# Shaping a minibinder against a DUF1805 protein

The target is a DUF1805 domain-containing protein from unclassified Elusimicrobiota. Its binding site is a largely hydrophobic surface of strands, bordered by loops, a short stretch of helix and the N-terminus.

Target sequence: MNTIDIKIGNKNEVGYEIKMQNAVLVLVKTEKGFVMCGYLDIKTAEKLGDAACIVRGVKSVDDLLNAKIVEMTKKAEKLGIKLGVTGREALEKLS

The binder is a helical miniprotein of 83 residues that faces the site mainly with helices 3 and 4.

Starting sequence: GPEISEMTFEEGLERIYEIMRNHPEVKDDVEETKKVIEEAMGDPKAVFKIVLLRAHFIDNDLDAFEELILIGDHIMQLLKEAS

The predicted pose of the binder on its target:
Amino acid sequence: MNTIDIKIGNKNEVGYEIKMQNAVLVLVKTEKGFVMCGYLDIKTAEKLGDAACIVRGVKSVDDLLNAKIVEMTKKAEKLGIKLGVTGREALEKLS
Amino acid sequence: GPEISEMTFEEGLERIYEIMRNHPEVKDDVEETKKVIEEAMGDPKAVFKIVLLRAHFIDNDLDAFEELILIGDHIMQLLKEAS
């Protein structure tokens, strides 16, 4: 597993890259929620009350920060996150 | 422990449940997780997503989190090969 230190606004956060057989699982967990690659089940995250967002087509934490949010939970939306913002912009609301 | 790439499907599942039993956040979900995985075996990606969601709840043990993800990926690939 690769851990990457990142700065989101004024906070230091950690991203994760896990090499699987045919993909890299990429996520950033923060105090209020997380952004993850397309392996996230948004329906289950919704049932659990998570503030969660999905990006697609990412292979690194840097890709995640620049990719567009394509799905999110209602809790993420209530924090002011909009579809089509970048992962970095979403994480600014989740940190 | 055994190399993940050499685990059978059954060994991979048993290791997942063992990890869950050793983590307070998910230890009470073992029997439900077994049932949900058995119902989802026709959909390898759904099996992986179930494992990912159990791993997501483990705090303060990044080694267990990573191991669950890698085992989940391995058993997903085994299910894909069997179809």

All structures and binding effects described here are inferred by computation, not observed in experiments. Each mutant carries one replacement in the binder and is compared with the template, meaning the best design up to that point.

## The margins of the interface

How does predicted affinity change with Val36Met?

Result: It rises. Neither valine nor methionine at this helix 2 position keeps a steady contact with the target, although binder His56 now packs against target Lys29. The benefit may be indirect, perhaps through packing within the binder. This mutant becomes the template.

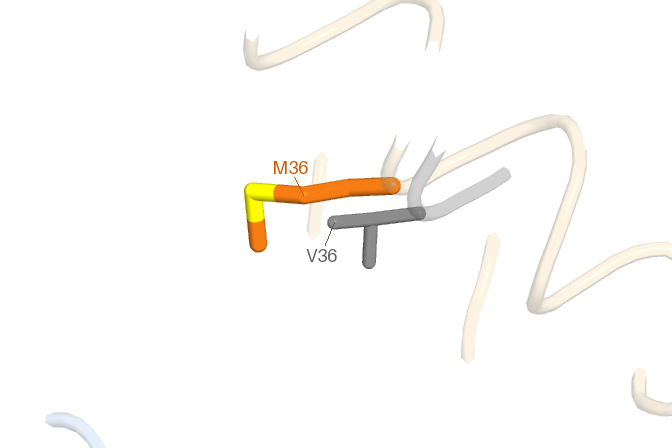
Val36Met, with the old side chain gray and the new one orange; target residues are blue in close-ups, but none is near enough to appear here. Here and below, any dashes link polar atoms that lie close in one sampled model; a bond that most other predictions lack is treated as absent in the text.

How would binding shift if the binder took on Met76Phe?

Result: It would likely weaken. Met76, in helix 4, only grazes target Tyr39, and phenylalanine finds no lasting contact. A rigid ring may fit this edge less readily than a flexible chain, though so faint a contact explains little. Met76 stays.

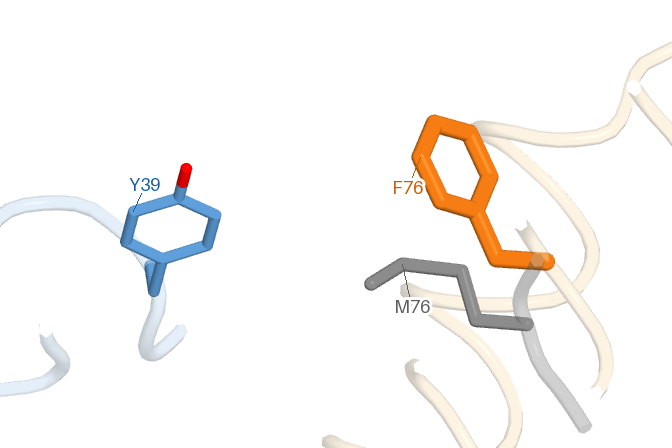
Met76Phe beside target Tyr39.

## Across the target's strands

What does Leu62Phe do to binding?

Result: It is predicted to impair binding. Leu62, early in helix 4, rests against target Met1 and Tyr16, whereas phenylalanine keeps only Tyr16. Target Lys29 gains a hydrogen bond to the backbone of binder Ile58 but loses its packing with binder His56. Leucine appears to fit this corner better and is retained.

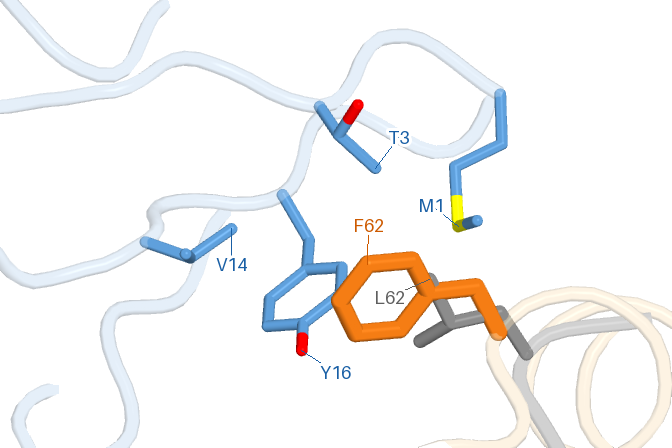
Leu62Phe with target Met1, Thr3, Val14 and Tyr16.

Does His56Ile improve binding to the target?

Result: Yes, according to the prediction. His56, in helix 3, lies against target Lys29 and Phe34, and its backbone forms a hydrogen bond with that lysine. Isoleucine keeps only the Phe34 contact. Elsewhere, binder Asp59 gains a hydrogen bond to target Tyr16, while packing is both gained and lost across the interface.

A plausible reason is that a nonpolar side chain is easier to bury beside a phenylalanine than polar histidine is. Ile56 joins Met36 in the template.

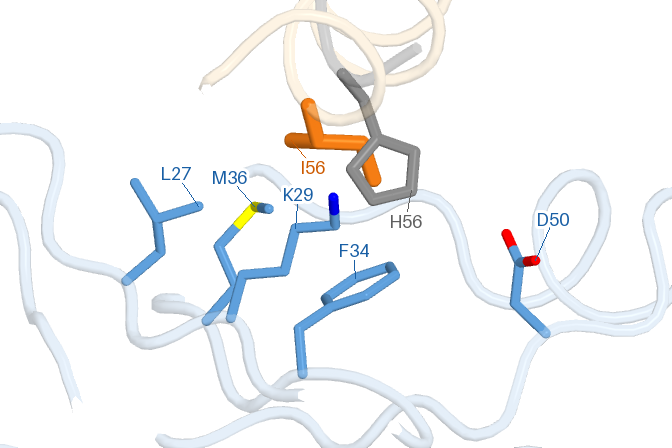
His56Ile among target Leu27, Lys29, Phe34, Met36 and Asp50.

Might the Phe65Ala mutant be expected to bind more poorly?

Result: Yes, far poorer binding is expected. From helix 4, Phe65 spans target Met1, Tyr16, Ile18 and Leu27, and alanine holds on to none of them. The hydrogen bond from binder Asp59 to target Tyr16 also goes, as does the contact of binder Ile69 with target Met20. A lone methyl group probably leaves a gap over this hydrophobic patch. The template keeps Phe65.

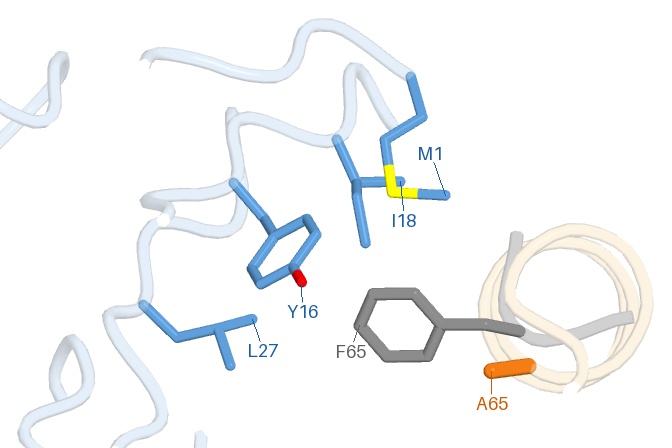
Phe65Ala facing target Met1, Tyr16, Ile18 and Leu27.

## Along helix 4 of the binder

Would Leu70Asp count as an affinity-maturing change?

Result: No, it erodes predicted affinity. Leu70 only brushes target Ile18 and Lys19, and aspartate makes no stable contact, even with the lysine. Packing rearranges elsewhere, with binder Phe65 leaving target Ile18, for example. The cost may come from a charge beside a hydrophobic patch, or from aspartate's poor tendency to form helices. Leu70 remains.

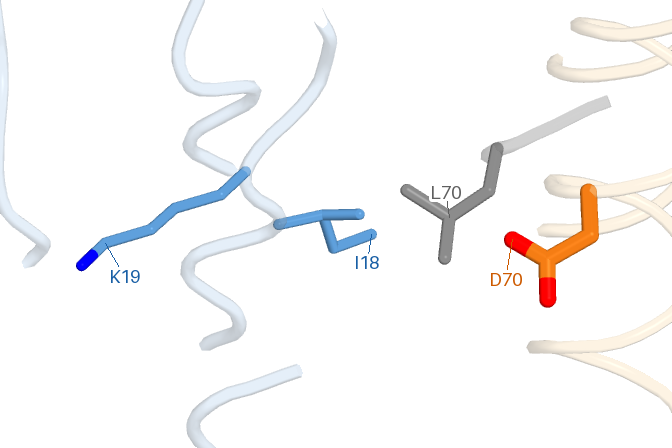
Leu70Asp near target Ile18 and Lys19.

What happens to predicted affinity with Asp73Ser?

Result: It falls sharply. Asp73 sits against Met20 and Gln21 in a target loop and forms a hydrogen bond with the backbone of Gln21. Serine loses that bond and scarcely reaches Met20, probably because it is too short to bridge the distance. The replacement is dropped.

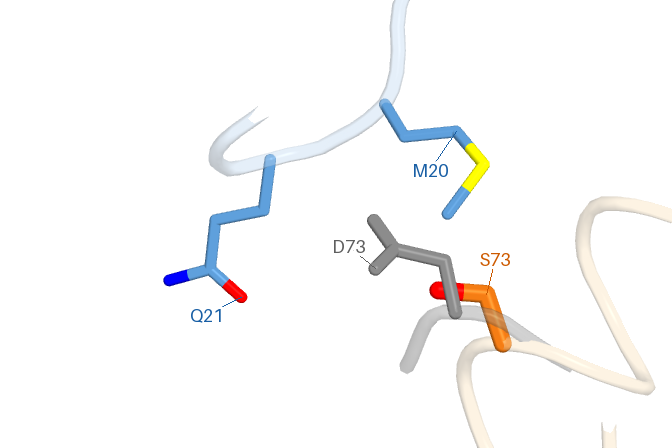
Asp73Ser opposite target Met20 and Gln21.

How would binding respond to Phe65Met?

Result: It would probably not shift much. Methionine gives up the ring's packing against target Met1, Tyr16, Ile18 and Leu27, keeping just a light touch on Met1. Meanwhile, binder Phe48 and Phe57 regain contact with target Leu25 and Leu48, respectively.

The contacts at position 65 do not explain why methionine fares so much better than alanine. Its hydrophobic bulk may suffice, or the gains elsewhere may compensate. Phe65 stays in the template.

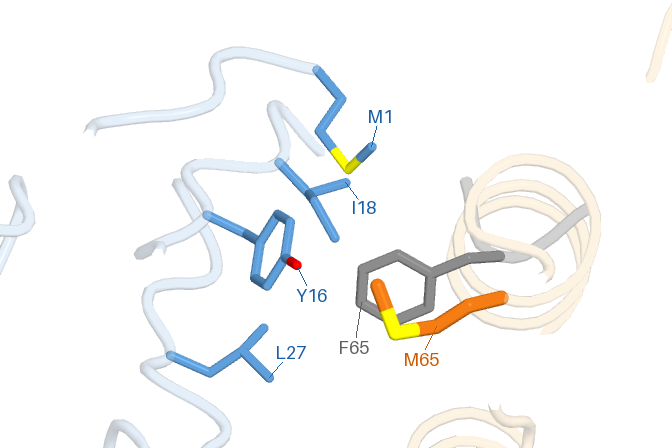
Phe65Met with target Met1, Tyr16, Ile18 and Leu27.

What effect does Glu66Thr have on binding?

Result: It severely impairs predicted binding. Glu66 lies along target Met1 and forms a hydrogen bond with its backbone. The threonine mutant cannot be placed reliably on the target, so its contacts are unknown. A short, branched side chain may be unable to secure the target's N-terminus. Glu66 is kept.

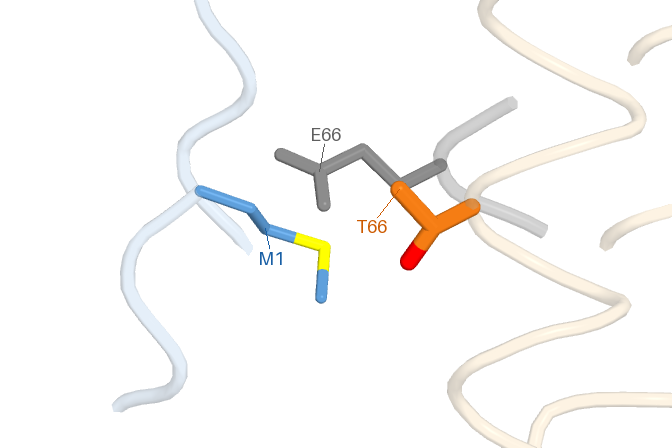
Glu66Thr next to target Met1.

Does Asp73Thr improve binding?

Result: No, it makes modelled binding much worse. Threonine loses both the packing against target Met20 and Gln21 and the hydrogen bond to the Gln21 backbone. Binder Leu52 also parts from target Met36 and Tyr39, though other contacts form. As with serine, a hydroxyl seems a poor substitute for the carboxylate. The template is unchanged.

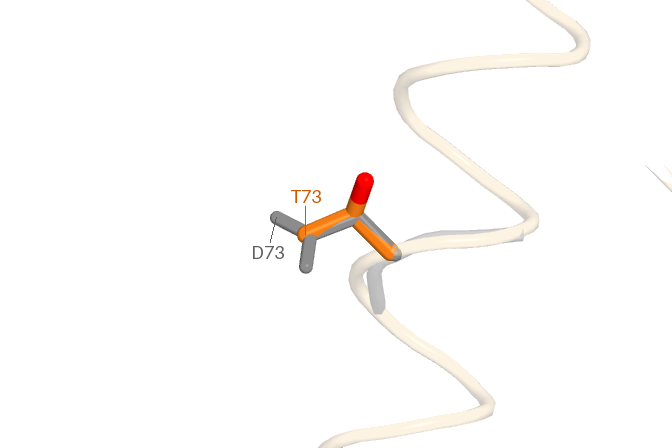
Asp73Thr, with the old binder laid onto the new pose and no target residue close enough to draw.

Might Glu66Ile be expected to weaken binding?

Result: Yes, much weaker binding is expected. Glutamate's packing and hydrogen bond at target Met1 again give way to a complex too uncertain to interpret. Isoleucine's side chain cannot form hydrogen bonds, and together with the threonine result this suggests that both reach and polarity matter. Glu66 remains.

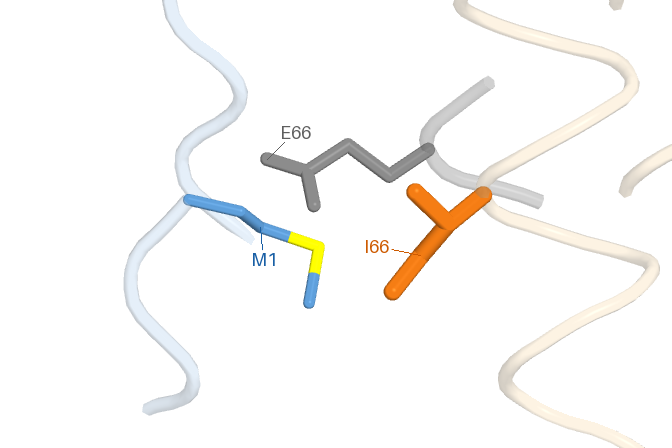
Glu66Ile next to target Met1.

## Loop contacts on either side of the site

Would Asp59Met be considered an affinity-maturing replacement?

Result: Yes, computed affinity improves. Asp59, in the loop between helices 3 and 4, makes a salt bridge with target Lys29 and a hydrogen bond with target Tyr16. Methionine trades both for packing against target Lys29 and Phe34. The binder also shifts, moving its Ile56 from target Phe34 to Leu40 and Leu48.

Exposed polar pairs compete with water, so covering a ring and the carbon chain of a lysine may be worth more here. Met59 is carried into the template.

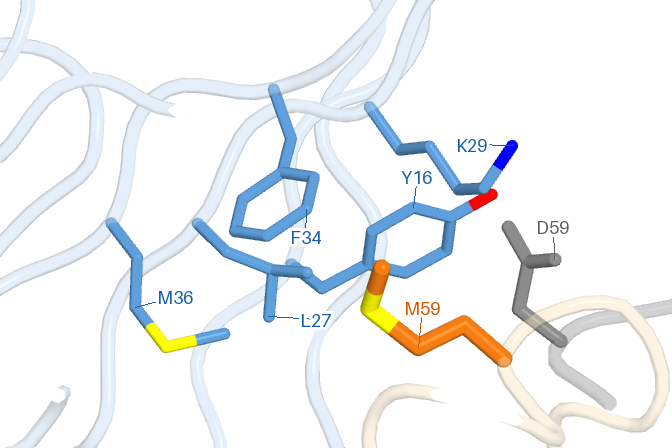
Asp59Met among target Tyr16, Leu27, Lys29, Phe34 and Met36.

How does predicted affinity change with Asp73Leu?

Result: It drops steeply. Leucine only skims target Met20 and loses aspartate's packing and hydrogen bond at target Gln21. The pose moves, and binder Ile56 and Phe57 both leave target Leu48. Since leucine resembles aspartate in shape, the carboxylate is probably what all three replacements lack. The template retains Asp73.

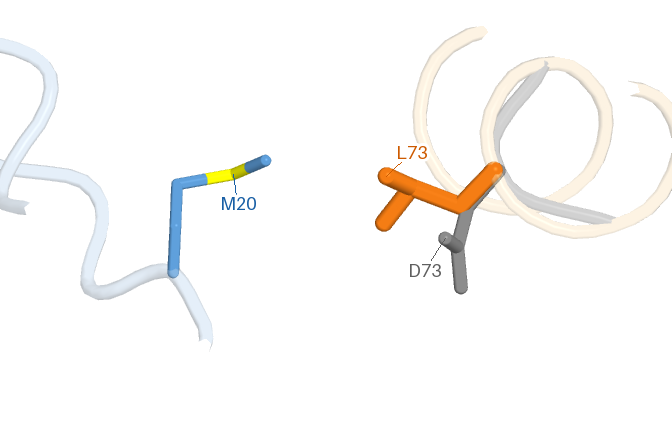
Asp73Leu near target Met20, with the old binder laid onto the new pose.

## Helix 3 and the target loop around Tyr39

How would binding shift if the binder took on Lys49Ser?

Result: It would probably strengthen. Lys49 makes only glancing contact with target Tyr39. Serine forms hydrogen bonds with the backbone of target Tyr39 and Asp41 and nestles against Asp41 and Thr44. The binder resettles, its Lys45 gaining a hydrogen bond to the backbone of target Gly38 while its Leu52 and Ile56 give up some packing.

The small side chain likely lets helix 3 approach the loop, apparently outweighing any repulsion now that binder Asp43 lies near target Asp41. Ser49 enters the template.

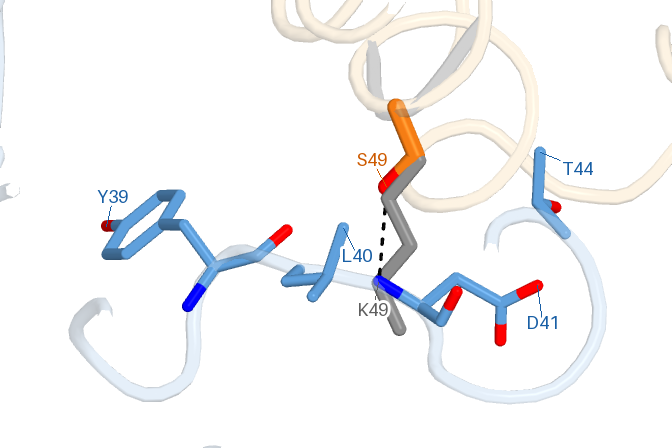
Lys49Ser with target Tyr39, Leu40, Asp41 and Thr44, the old binder laid onto the new pose.

What does Lys45Arg do to binding?

Result: It leaves predicted binding about the same. Arginine preserves lysine's hydrogen bond to the backbone of target Gly38 and its packing against Tyr39, but not its contacts with Leu40 and Asp41. Either long, positive side chain seems adequate. The template keeps Lys45.

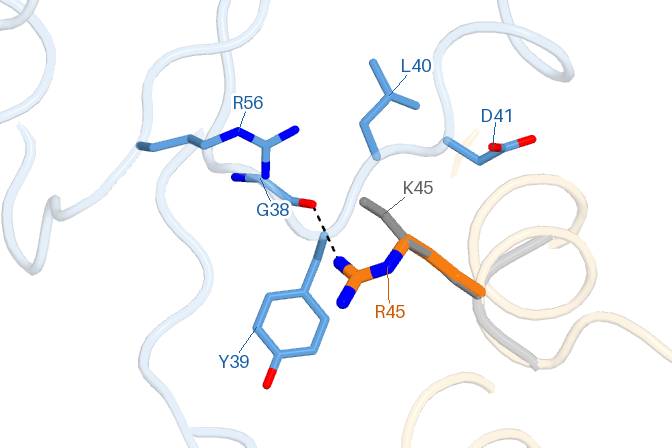
Lys45Arg with target Gly38, Tyr39, Leu40, Asp41 and Arg56.

Does Phe48Ile improve binding to the target?

Result: No, it is predicted to be roughly neutral. Phe48 touches target Met20, Leu25 and Tyr39, while isoleucine reaches only Tyr39, and binder Lys45 and Gln77 lose contacts too. Binder Leu52 picks up target Leu25, which may help make up for the smaller side chain. Phe48 stays.

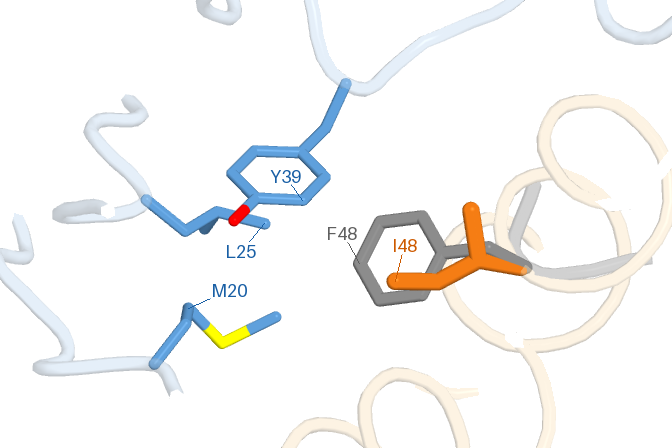
Phe48Ile facing target Met20, Leu25 and Tyr39.

## The interface as a whole

The best design combines Val36Met, His56Ile, Asp59Met and Lys49Ser. It is predicted to bind far better than the starting design, and its interface is modelled with confidence.

Final sequence: GPEISEMTFEEGLERIYEIMRNHPEVKDDVEETKKMIEEAMGDPKAVFSIVLLRAIFIMNDLDAFEELILIGDHIMQLLKEAS

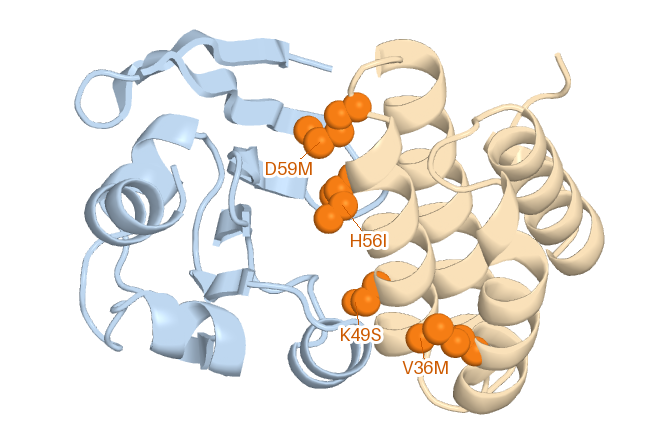
The whole final complex, with the target pale blue, the binder pale orange and the side chains that differ from the start as orange spheres.

The predictions favor a hydrophobic center, supplied by binder Phe48, Leu52, Leu53, Ile56, Leu62, Phe65 and Ile69. Position 65 appears to need bulk, accepting methionine but not alanine, and position 48 tolerates isoleucine. Near target Lys29 and Phe34, the binder's nonpolar Ile56 and Met59 are preferred over histidine and aspartate. Methionine is also favored at binder position 36, where it touches target Leu48 in the final model.

Around that center, the predictions favor hydrogen bonds to the target's backbone: binder Glu66 to target Met1, binder Asp73 to target Gln21, and binder Ser49 to target Tyr39 and Asp41. Either lysine or arginine at binder position 45 can reach target Gly38. The changes to avoid are phenylalanine at 62 or 76, aspartate at 70 and, above all, stripping position 65 of its bulk or removing the carboxylate at 66 or 73.